# Antibody variants against a regulator of ribonuclease activity B domain-containing protein

The target is a regulator of ribonuclease activity B domain-containing protein from Gammaproteobacteria.

Target sequence: MNFPDDTDGDVLRSLDESGFDFSKPTTIDFNIDFVSWPPHPDAISKLKEFAGAVEIYEPDEEYSGYVLFNIHQILSYELVIDTQENVTTLMAEYGGVCESWGVFS

Starting Fv, numbered sequentially along each chain: VH: QVQLVQSGAEVKKPGASVKVSCKAFGYTFADYSMHWVRQAPGQGLEWVGWISYRSGLTKYAQKFQGRVTMTRDTSISTAYMELSRLRSDDTAVYYCARTGRYNFVYFFNVWGQGTMVTVSS VL: DIQMTQSPSSVSASVGDRVTIACRASQDIGNGVNWYQQRPGKAPQLLIYAASNLQSGVPSRFSGSGSGTDFTLTINSLQPEDFATYYCQQASGRPTTFGGGTKLEIK

This is the structural model for those sequences.
């Protein structure tokens, strides 16, 4: 498969080289980092409206926590780009960014 | 060829600030996040912080909160780390590193050559 | 709150030897471990990512294994250029912490 030369394209290319099956739906996890902890309750509410459910991972001594949601769809470059852009836009007023995702086989 | 080229060594007095630059070559700078890692003489590696390629959002290790600022200028493919209120235990080599990923796992597959910052009276 | 305990802190070995370096995470991190080599005066270089994947250009005598909390880096048939310091890194979903390092010295 042919993916763009960027962070997300590199991940997809690595999955392709490892034999990932792009032809069937899979669970795709997205992480949201926040500038400060805890995130505003309205941020969590909006994420639940977007994704149905979220998982909240509390910070440790060294690092801030993060929020995770998932979707179950065919993995594609357009899907991960659009999802990260939409969620980052939604979370911007709360200091949130979505710039990482992953799949489990 | 992908590489990161950092500014030269700095000698500073306690209480001063230092700003280290990291210029990217051979790839689209705006498409990858940047991390900063330091290493005190004879010691291990210590993560300082990160700047997001997507939003410019920054996150710093707790011990540097309030003293470090990470910025970037995508028009010249350059990242910056500024550390203020320097003290002698900030003496270290400071590295910039570009992130690669495999699923959720981040790894540092391109490193700058390092910038020695010496803080002494 | 994930700590990486790396052992041994140093090891003395001869060219041709097999060396194993261990790294233990304070909690389950899946395959979220990377390994770096650092030669004196040089920046670290990536060897292994996501526990067992060999970085492009790294010799096949290097291998990584493990999942969960216990990870190893193995160097088969040591070469003179392998005498360096090795670091593990916990990187499950965000950059975090490095092990204390293992200095590999010529016997």
């Amino acid at each position: 498969m042919n993916f763009p030369d960027d962070t997300d394209g590199d991940v997809l290319r690595s999955l392709d080289e490892s034999g990932f099956d792009f032809s069937k739906p899979t669970t795709i996890d997205f992480n949201i980092d926040f500038v400060s902890w805890p995130p505003h309750p309205d941020a969590i509410s909006k994420l639940k409206e977007f994704a149905g459910a979220v998982e909240i991972y509390e910070p440790d001594e060294e690092y801030s926590g993060y929020v995770l949601f998932n979707i179950h769809q065919i993995l594609s470059y357009e899907l991960v780009i659009d999802t990260q852009e939409n969620v980052t836009t939604l979370m911007a007023e709360y200091g949130g960014v979505c710039e990482s995702w992953g799949v489990f086989s | 060829q992908v590489q990161l080229v950092q500014s030269g060594a700095e000698v500073k007095k306690p209480g001063a600030s230092v700003k280290v630059s990291c210029k990217a070559f051979g790839y689209t700078f705006a498409d990858y996040s940047m991390h900063w890692v330091r290493q005190a003489p004879g010691q291990g590696l210590e993560w300082v912080g990160w700047i997001s390629y997507r939003s410019g959002l920054t996150k710093y290790a707790q011990k540097f909160q309030g003293r470090v600022t990470m910025t970037r200028d995508t028009s010249i493919s350059t990242a910056y780390m500024e550390l203020s209120r320097l003290r002698s235990d900030d003496t270290a080599v400071y590295y910039c590193a570009r992130t690669g990923r495999y699923n959720f796992v981040y790894f540092f597959n391109v490193w700058g050559q390092g910038t020695m910052v010496t803080v002494s009276s | 709150d994930i700590q990486m305990t790396q052992s041994p802190s140093s090891v003395s070995a001869s060219v041709g030897d097999r060396v194993t370096i261990a790294c233990r995470a304070s909690q389950d991190i899946g395959n979220g471990v990377n390994w770096y080599q650092q030669r004196p005066g040089k920046a670290p270089q990536l060897l292994i990512y996501a526990a067992s994947n060999l970085q492009s250009g790294v010799p096949s005598r290097f291998s990584g294994s493990g999942s969960g909390t216990d990870f190893t880096l193995t160097i088969n048939s040591l070469q003179p250029e392998d005498f360096a310091t090795y670091y593990c890194q916990q990187a499950s979903g965000r950059p975090t912490t490095f092990g204390g390092g293992t200095k590999l010295e010529i016997k």

All structures and binding outcomes here are computed predictions, untested by experiment.

## CDR-H3 and CDR-H1

VH D31 lies against target D6 and T7, while VH F104 covers target D29, N31, S100, W101, G102 and F104. What does VH D31S + VH F104P do?

Result: Predicted affinity decreases, and the starting design stays. No reliable binding mode emerges, so the lost aromatic ring is only a plausible cause.

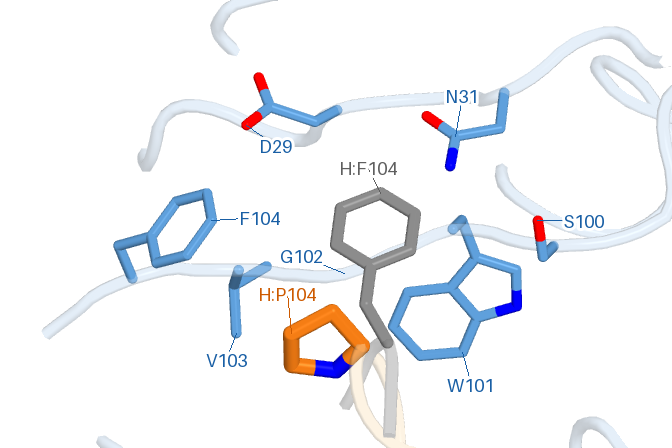
VH F104P laid onto the earlier pose near target N31 and W101, with the old side chain gray, the new orange and target residues blue. In every panel, a dashed line is a polar contact in that particular model; the discussion ignores those that don't recur across predictions.

VH R101 forms a salt bridge with target D8 and contacts target V11, S100 and W101. VH Y102 touches target S14 and hydrogen-bonds to target S18. How does VH R101Y + VH Y102L fare?

Result: Predicted affinity increases greatly, making this the best design so far. VH Y101 rests against target T7, V11 and S100 and hydrogen-bonds to target W101, while VH L102 meets target L15. Nonpolar packing probably outweighs the lost salt bridge, though neither mutation is tested alone.

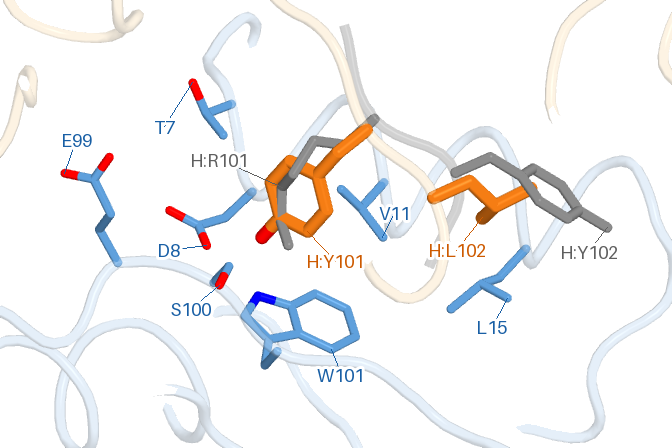
VH R101Y + VH Y102L beside target D8, V11, L15 and W101.

VH D31 sits near the like charge of target D6, and VL N53 has no stable contact. What follows from VH D31L + VL N53F?

Result: The step is predicted to be beneficial and is kept. VH L31 still contacts target D6 and T7, and VL F53 grazes target S18. Either reduced repulsion or the added ring could contribute.

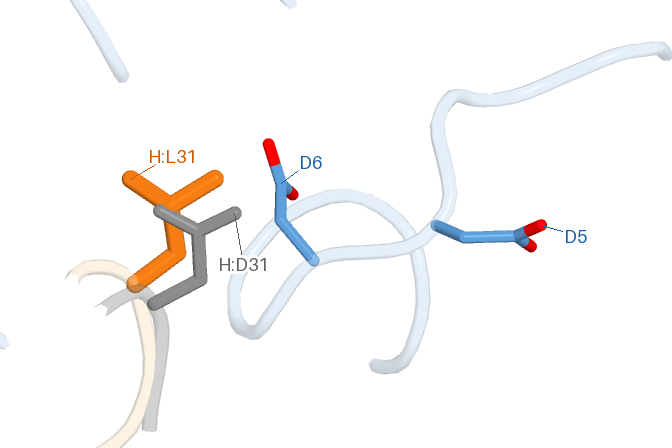
VH D31L beside target D5 and D6.

VH L31 now touches target D6 and T7, VH W50 leans on target E99, and VH T99 has no steady partner. What about VH L31D + VH W50H + VH T99G?

Result: Predicted affinity increases, and all three mutations carry forward. VH D31 adds a main-chain hydrogen bond to target T7, but VH H50 and VH G99 make no lasting contact, and some neighboring contacts disappear. The contacts do not readily explain the gain.

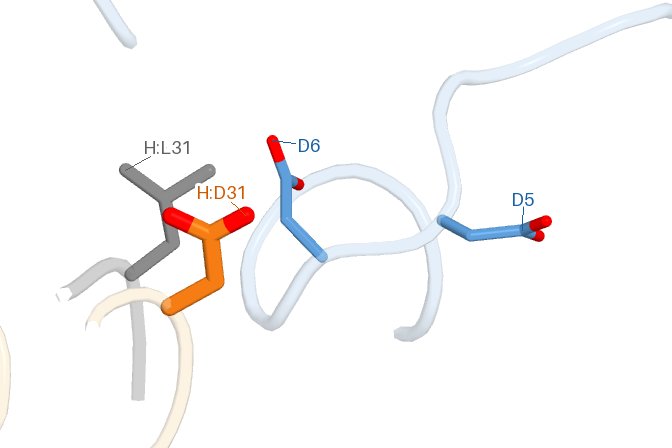
VH L31D beside target D5 and D6.

## Around the target's N-terminal helix and W101 strand

VH Y53 touches target T7 and hydrogen-bonds to target D8. VH F104 covers the target's strands, and VL S92 lacks a steady contact. Where does VH Y53F + VH F104L + VL S92R lead?

Result: It is predicted to be strongly deleterious and is dropped. VH F53 cannot bond to target D8, VH L104 loses target D29 and G102, and VL R92 only brushes target Y63 and F104. The missing hydroxyl and reduced coverage may both matter.

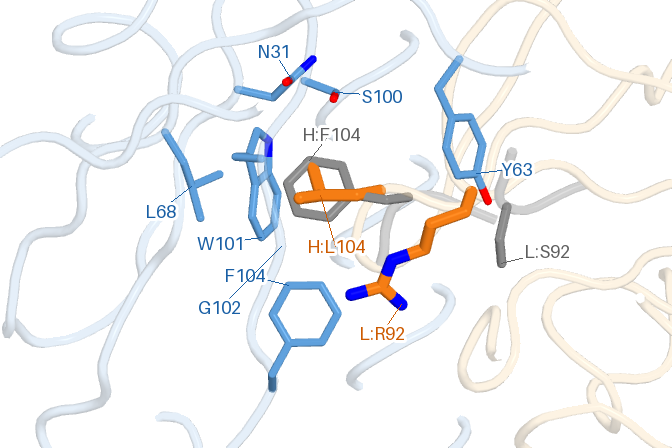
VH F104L + VL S92R near target N31, Y63, W101 and F104.

VH Y101 fits against target T7, V11, S100 and W101, while VL F53 skims target S18. How does the complex respond to VH Y101S + VL F53R?

Result: Predicted affinity decreases sharply, so neither mutation stays. The antibody docks differently, with VH S101 at target F50 and VL R53 unengaged. Serine is probably too small to replace the ring.

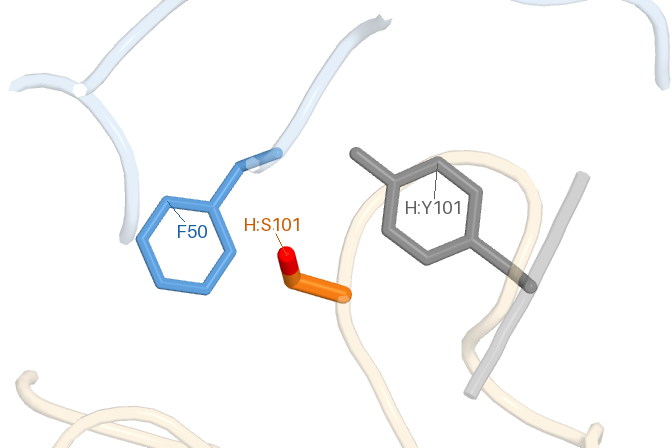
VH Y101S near target F50, with the old binder laid onto the new pose.

VH Y53 bonds to target D8, while VH N103 bonds to the backbone of target V103 and touches target F104. What would you expect of VH Y53F + VH N103L?

Result: The pair is predicted to be highly deleterious and is discarded. The complex cannot be modelled reliably, but both mutations remove hydrogen-bonding groups, a possible explanation.

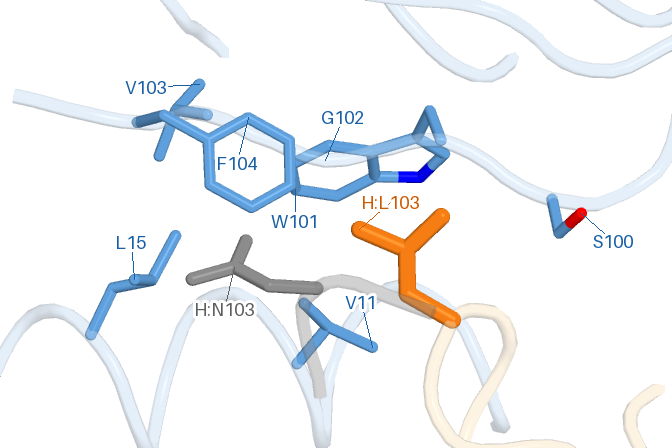
VH N103L laid onto the earlier pose near target V103 and F104.

VH K59 forms a salt bridge with target D33, and VH Y101 hydrogen-bonds to target W101. What happens with VH K59H + VH Y101F?

Result: Predicted affinity decreases steeply, and the best design so far stands. With no dependable structure, the lost tyrosine hydroxyl and the lost charge both remain suspects.

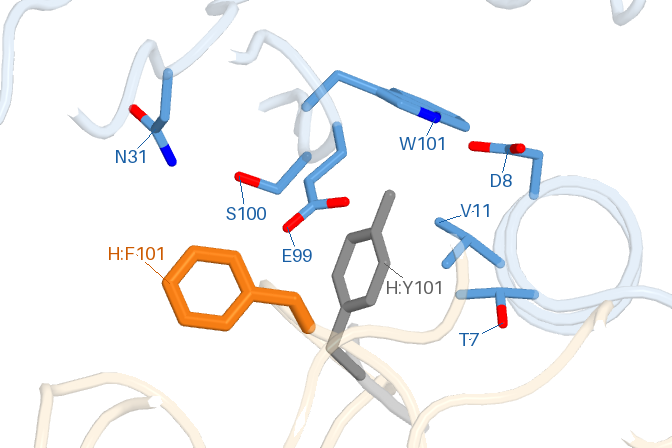
VH Y101F among target T7, V11, S100 and W101.

VH Y32 lies along target D6, T7 and D10, bonding to D10 and the D6 backbone. VH L102 touches target L15. How does VH Y32I + VH L102F compare?

Result: The step is predicted to be strongly deleterious and is set aside. VH F102 reaches target S14 and L15, but VH I32 disengages, and VH Y53 loses target T7 and D8. A ring at VH 32 may hold this region together.

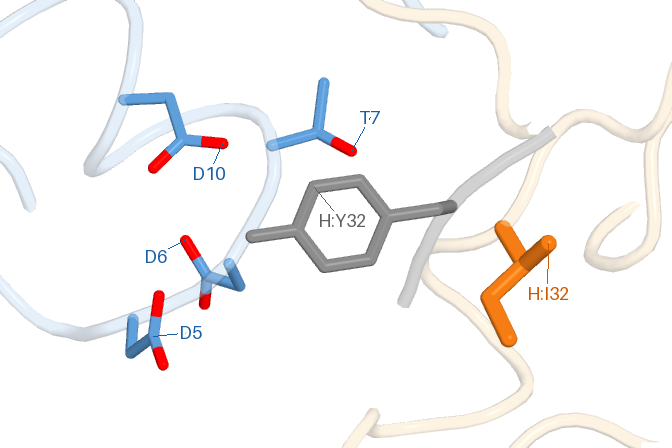
VH Y32I beside target D6, T7 and D10.

## CDR-H2 and the light chain near target D33

VH S55 touches target V97, and both VH K59 and VL R94 form salt bridges with target D33. What comes of VH S55L + VH K59R + VL R94A?

Result: A large decrease in predicted affinity rules it out. The antibody shifts, none of the new side chains holds a contact, and VH L57 leaves target V35. Losing the charge pairing probably contributes.

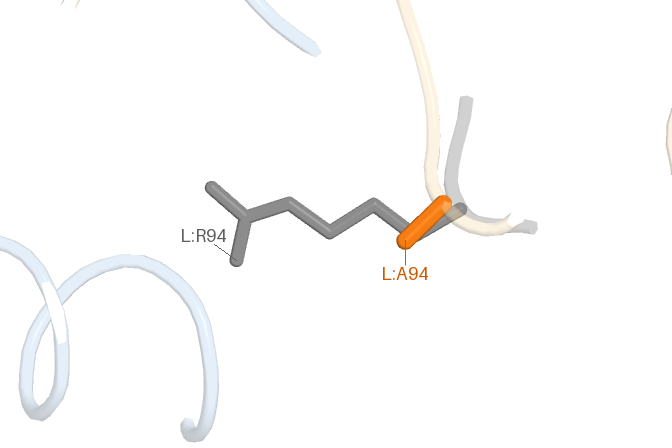
VL R94A, with the old binder laid onto the new pose.

VH Y32 contacts target D6, T7 and D10, and VL R94 pairs with target D33. What does VH Y32T + VL R94Y bring?

Result: Predicted affinity decreases greatly, and the pair is dropped. VH T32 only grazes target T7, VL Y94 trades the salt bridge for backbone bonds with target S64, and VH Y53 again loses target T7 and D8. This is consistent with VH 32 needing a ring.

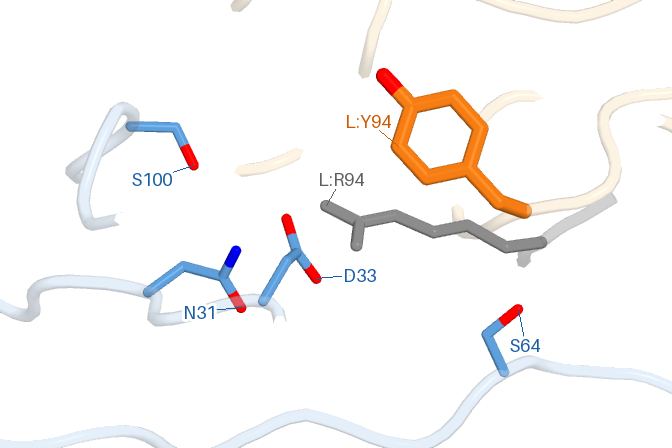
VL R94Y near target D33 and S64.

VH K59 pairs with target D33, whereas VL D28 has no regular partner. What is the effect of VH K59R + VL D28Y?

Result: It is predicted to be neutral and is not adopted. VH R59 hydrogen-bonds to target S64 instead, and VL Y28 brushes target Y63. The lysine's salt bridge seems dispensable, which points toward VH S55L or VL R94A in the earlier triple mutant.

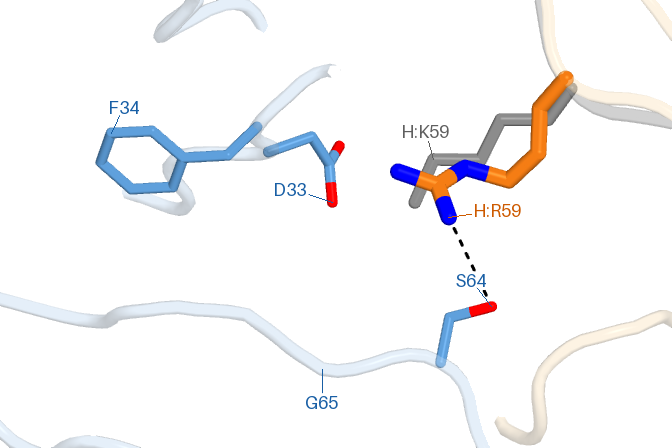
VH K59R near target D33, F34 and S64.

## CDR-H3 and neighboring loops

VH S55 rests on target V97, and VH Y101 spans target T7, V11, S100 and W101. How does VH S55D + VH Y101P turn out?

Result: The combination is predicted to be severely deleterious and is rejected. In a different binding mode, VH P101 meets target F50 and L90, while VH D55 has no stable partner. Proline lacks tyrosine's reach and hydroxyl, and added negative charge may suit this acidic target poorly.

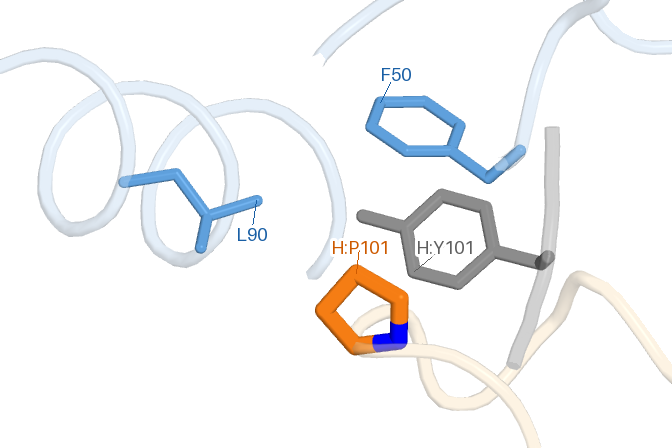
VH Y101P near target F50 and L90, with the old binder laid onto the new pose.

VH S52 hydrogen-bonds to target E99, as VH N103 does to the backbone of target V103. What about VH S52R + VH N103L?

Result: Predicted affinity decreases sharply, and nothing carries forward. The antibody's placement is uncertain. Arginine may be too bulky despite its complementary charge, and leucine's side chain cannot hydrogen-bond.

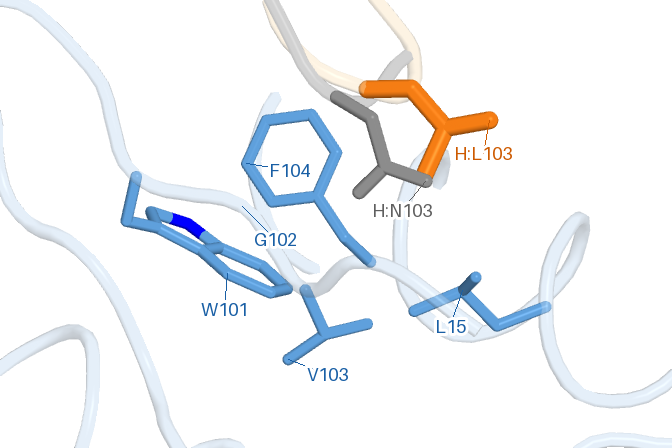
VH N103L beside target G102, V103 and F104.

VH F104 covers target D29, N31 and the W101 region, and VL R94 pairs with target D33. What do you make of VH F104L + VL R94N?

Result: The step is predicted to be deleterious and is not kept. VH L104 loses target D29, N31 and G102, and VL N94 makes a main-chain bond with target S64 in place of the salt bridge. Either loss could be responsible.

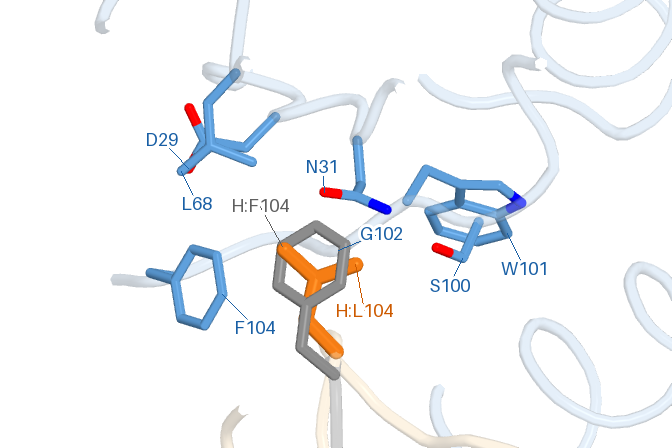
VH F104L near target D29, N31, W101 and G102.

VH Y101 and VH F104 both contact target S100 and W101. What follows from VH Y101N + VH F104A?

Result: Predicted affinity decreases greatly, leaving the best design so far unchanged. No trustworthy arrangement is found, plausibly because removing both rings strips away much of the central packing.

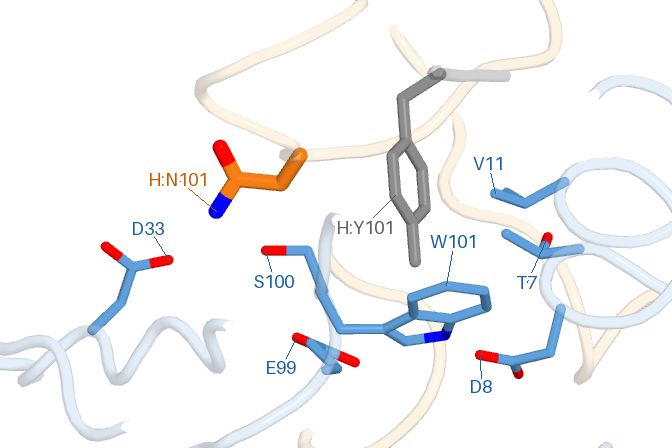
VH Y101N laid onto the earlier pose near target V11, S100 and W101.

## CDR-H1 and CDR-H2

VH Y32 lies against target D6, T7 and D10, hydrogen-bonding to both aspartates, while VH H50 has no steady contact. How does VH Y32F + VH H50W fare?

Result: Predicted affinity increases, and both mutations are kept. VH F32 retains packing with target D6 and T7, suggesting that the ring matters more than the hydroxyl. VH W50 meets target D33 and E99, VH L57 gains target F34 and G96, and VH K59 exchanges its salt bridge for a bond to the target F34 backbone. Broader packing may explain the gain, but neither mutation can claim it alone.

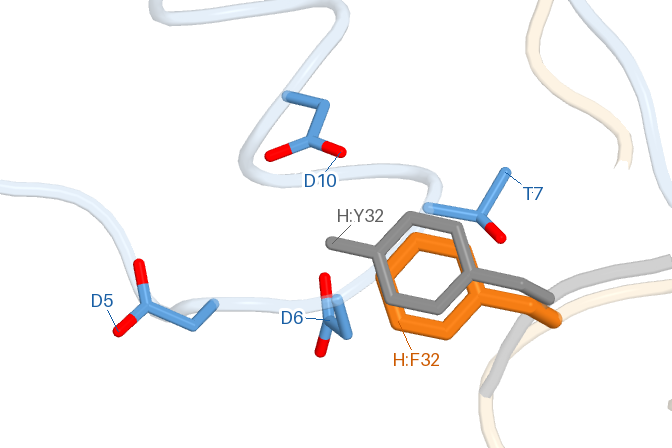
VH Y32F beside target D6, T7 and D10.

## The whole interface

This variant is the best overall, with predicted affinity far above the start. It carries VH Y32F + VH T99G + VH R101Y + VH Y102L + VL N53F.

Final sequence: VH: QVQLVQSGAEVKKPGASVKVSCKAFGYTFADFSMHWVRQAPGQGLEWVGWISYRSGLTKYAQKFQGRVTMTRDTSISTAYMELSRLRSDDTAVYYCARGGYLNFVYFFNVWGQGTMVTVSS VL: DIQMTQSPSSVSASVGDRVTIACRASQDIGNGVNWYQQRPGKAPQLLIYAASFLQSGVPSRFSGSGSGTDFTLTINSLQPEDFATYYCQQASGRPTTFGGGTKLEIK

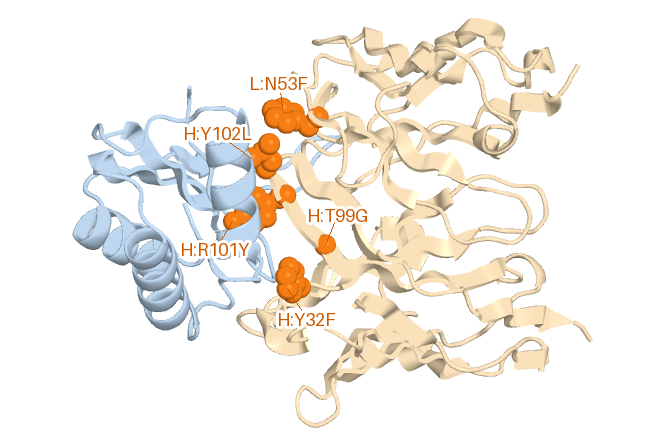
The final complex, target pale blue and binder pale orange, with side chains that differ from the start as orange spheres.

What does this target want? Because mutations come in groups, each preference is an inference. In CDR-H3, the predictions favor tyrosine at VH 101 to pack and hydrogen-bond, leucine at VH 102 against target L15, asparagine at VH 103 for the target V103 backbone, and phenylalanine at VH 104 across the target's strands.

Around that center, they favor an aromatic ring at VH 32, tyrosine at VH 53 for target D8, small polar residues at VH 52 and VH 55, and arginine at VL 94 for target D33. They disfavor replacing the central rings with small side chains or proline, and removing the hydrogen-bonding groups at VH 53, VH 101 and VH 103. Although the target is acidic, the predictions sometimes favor closer packing even at the cost of a salt bridge.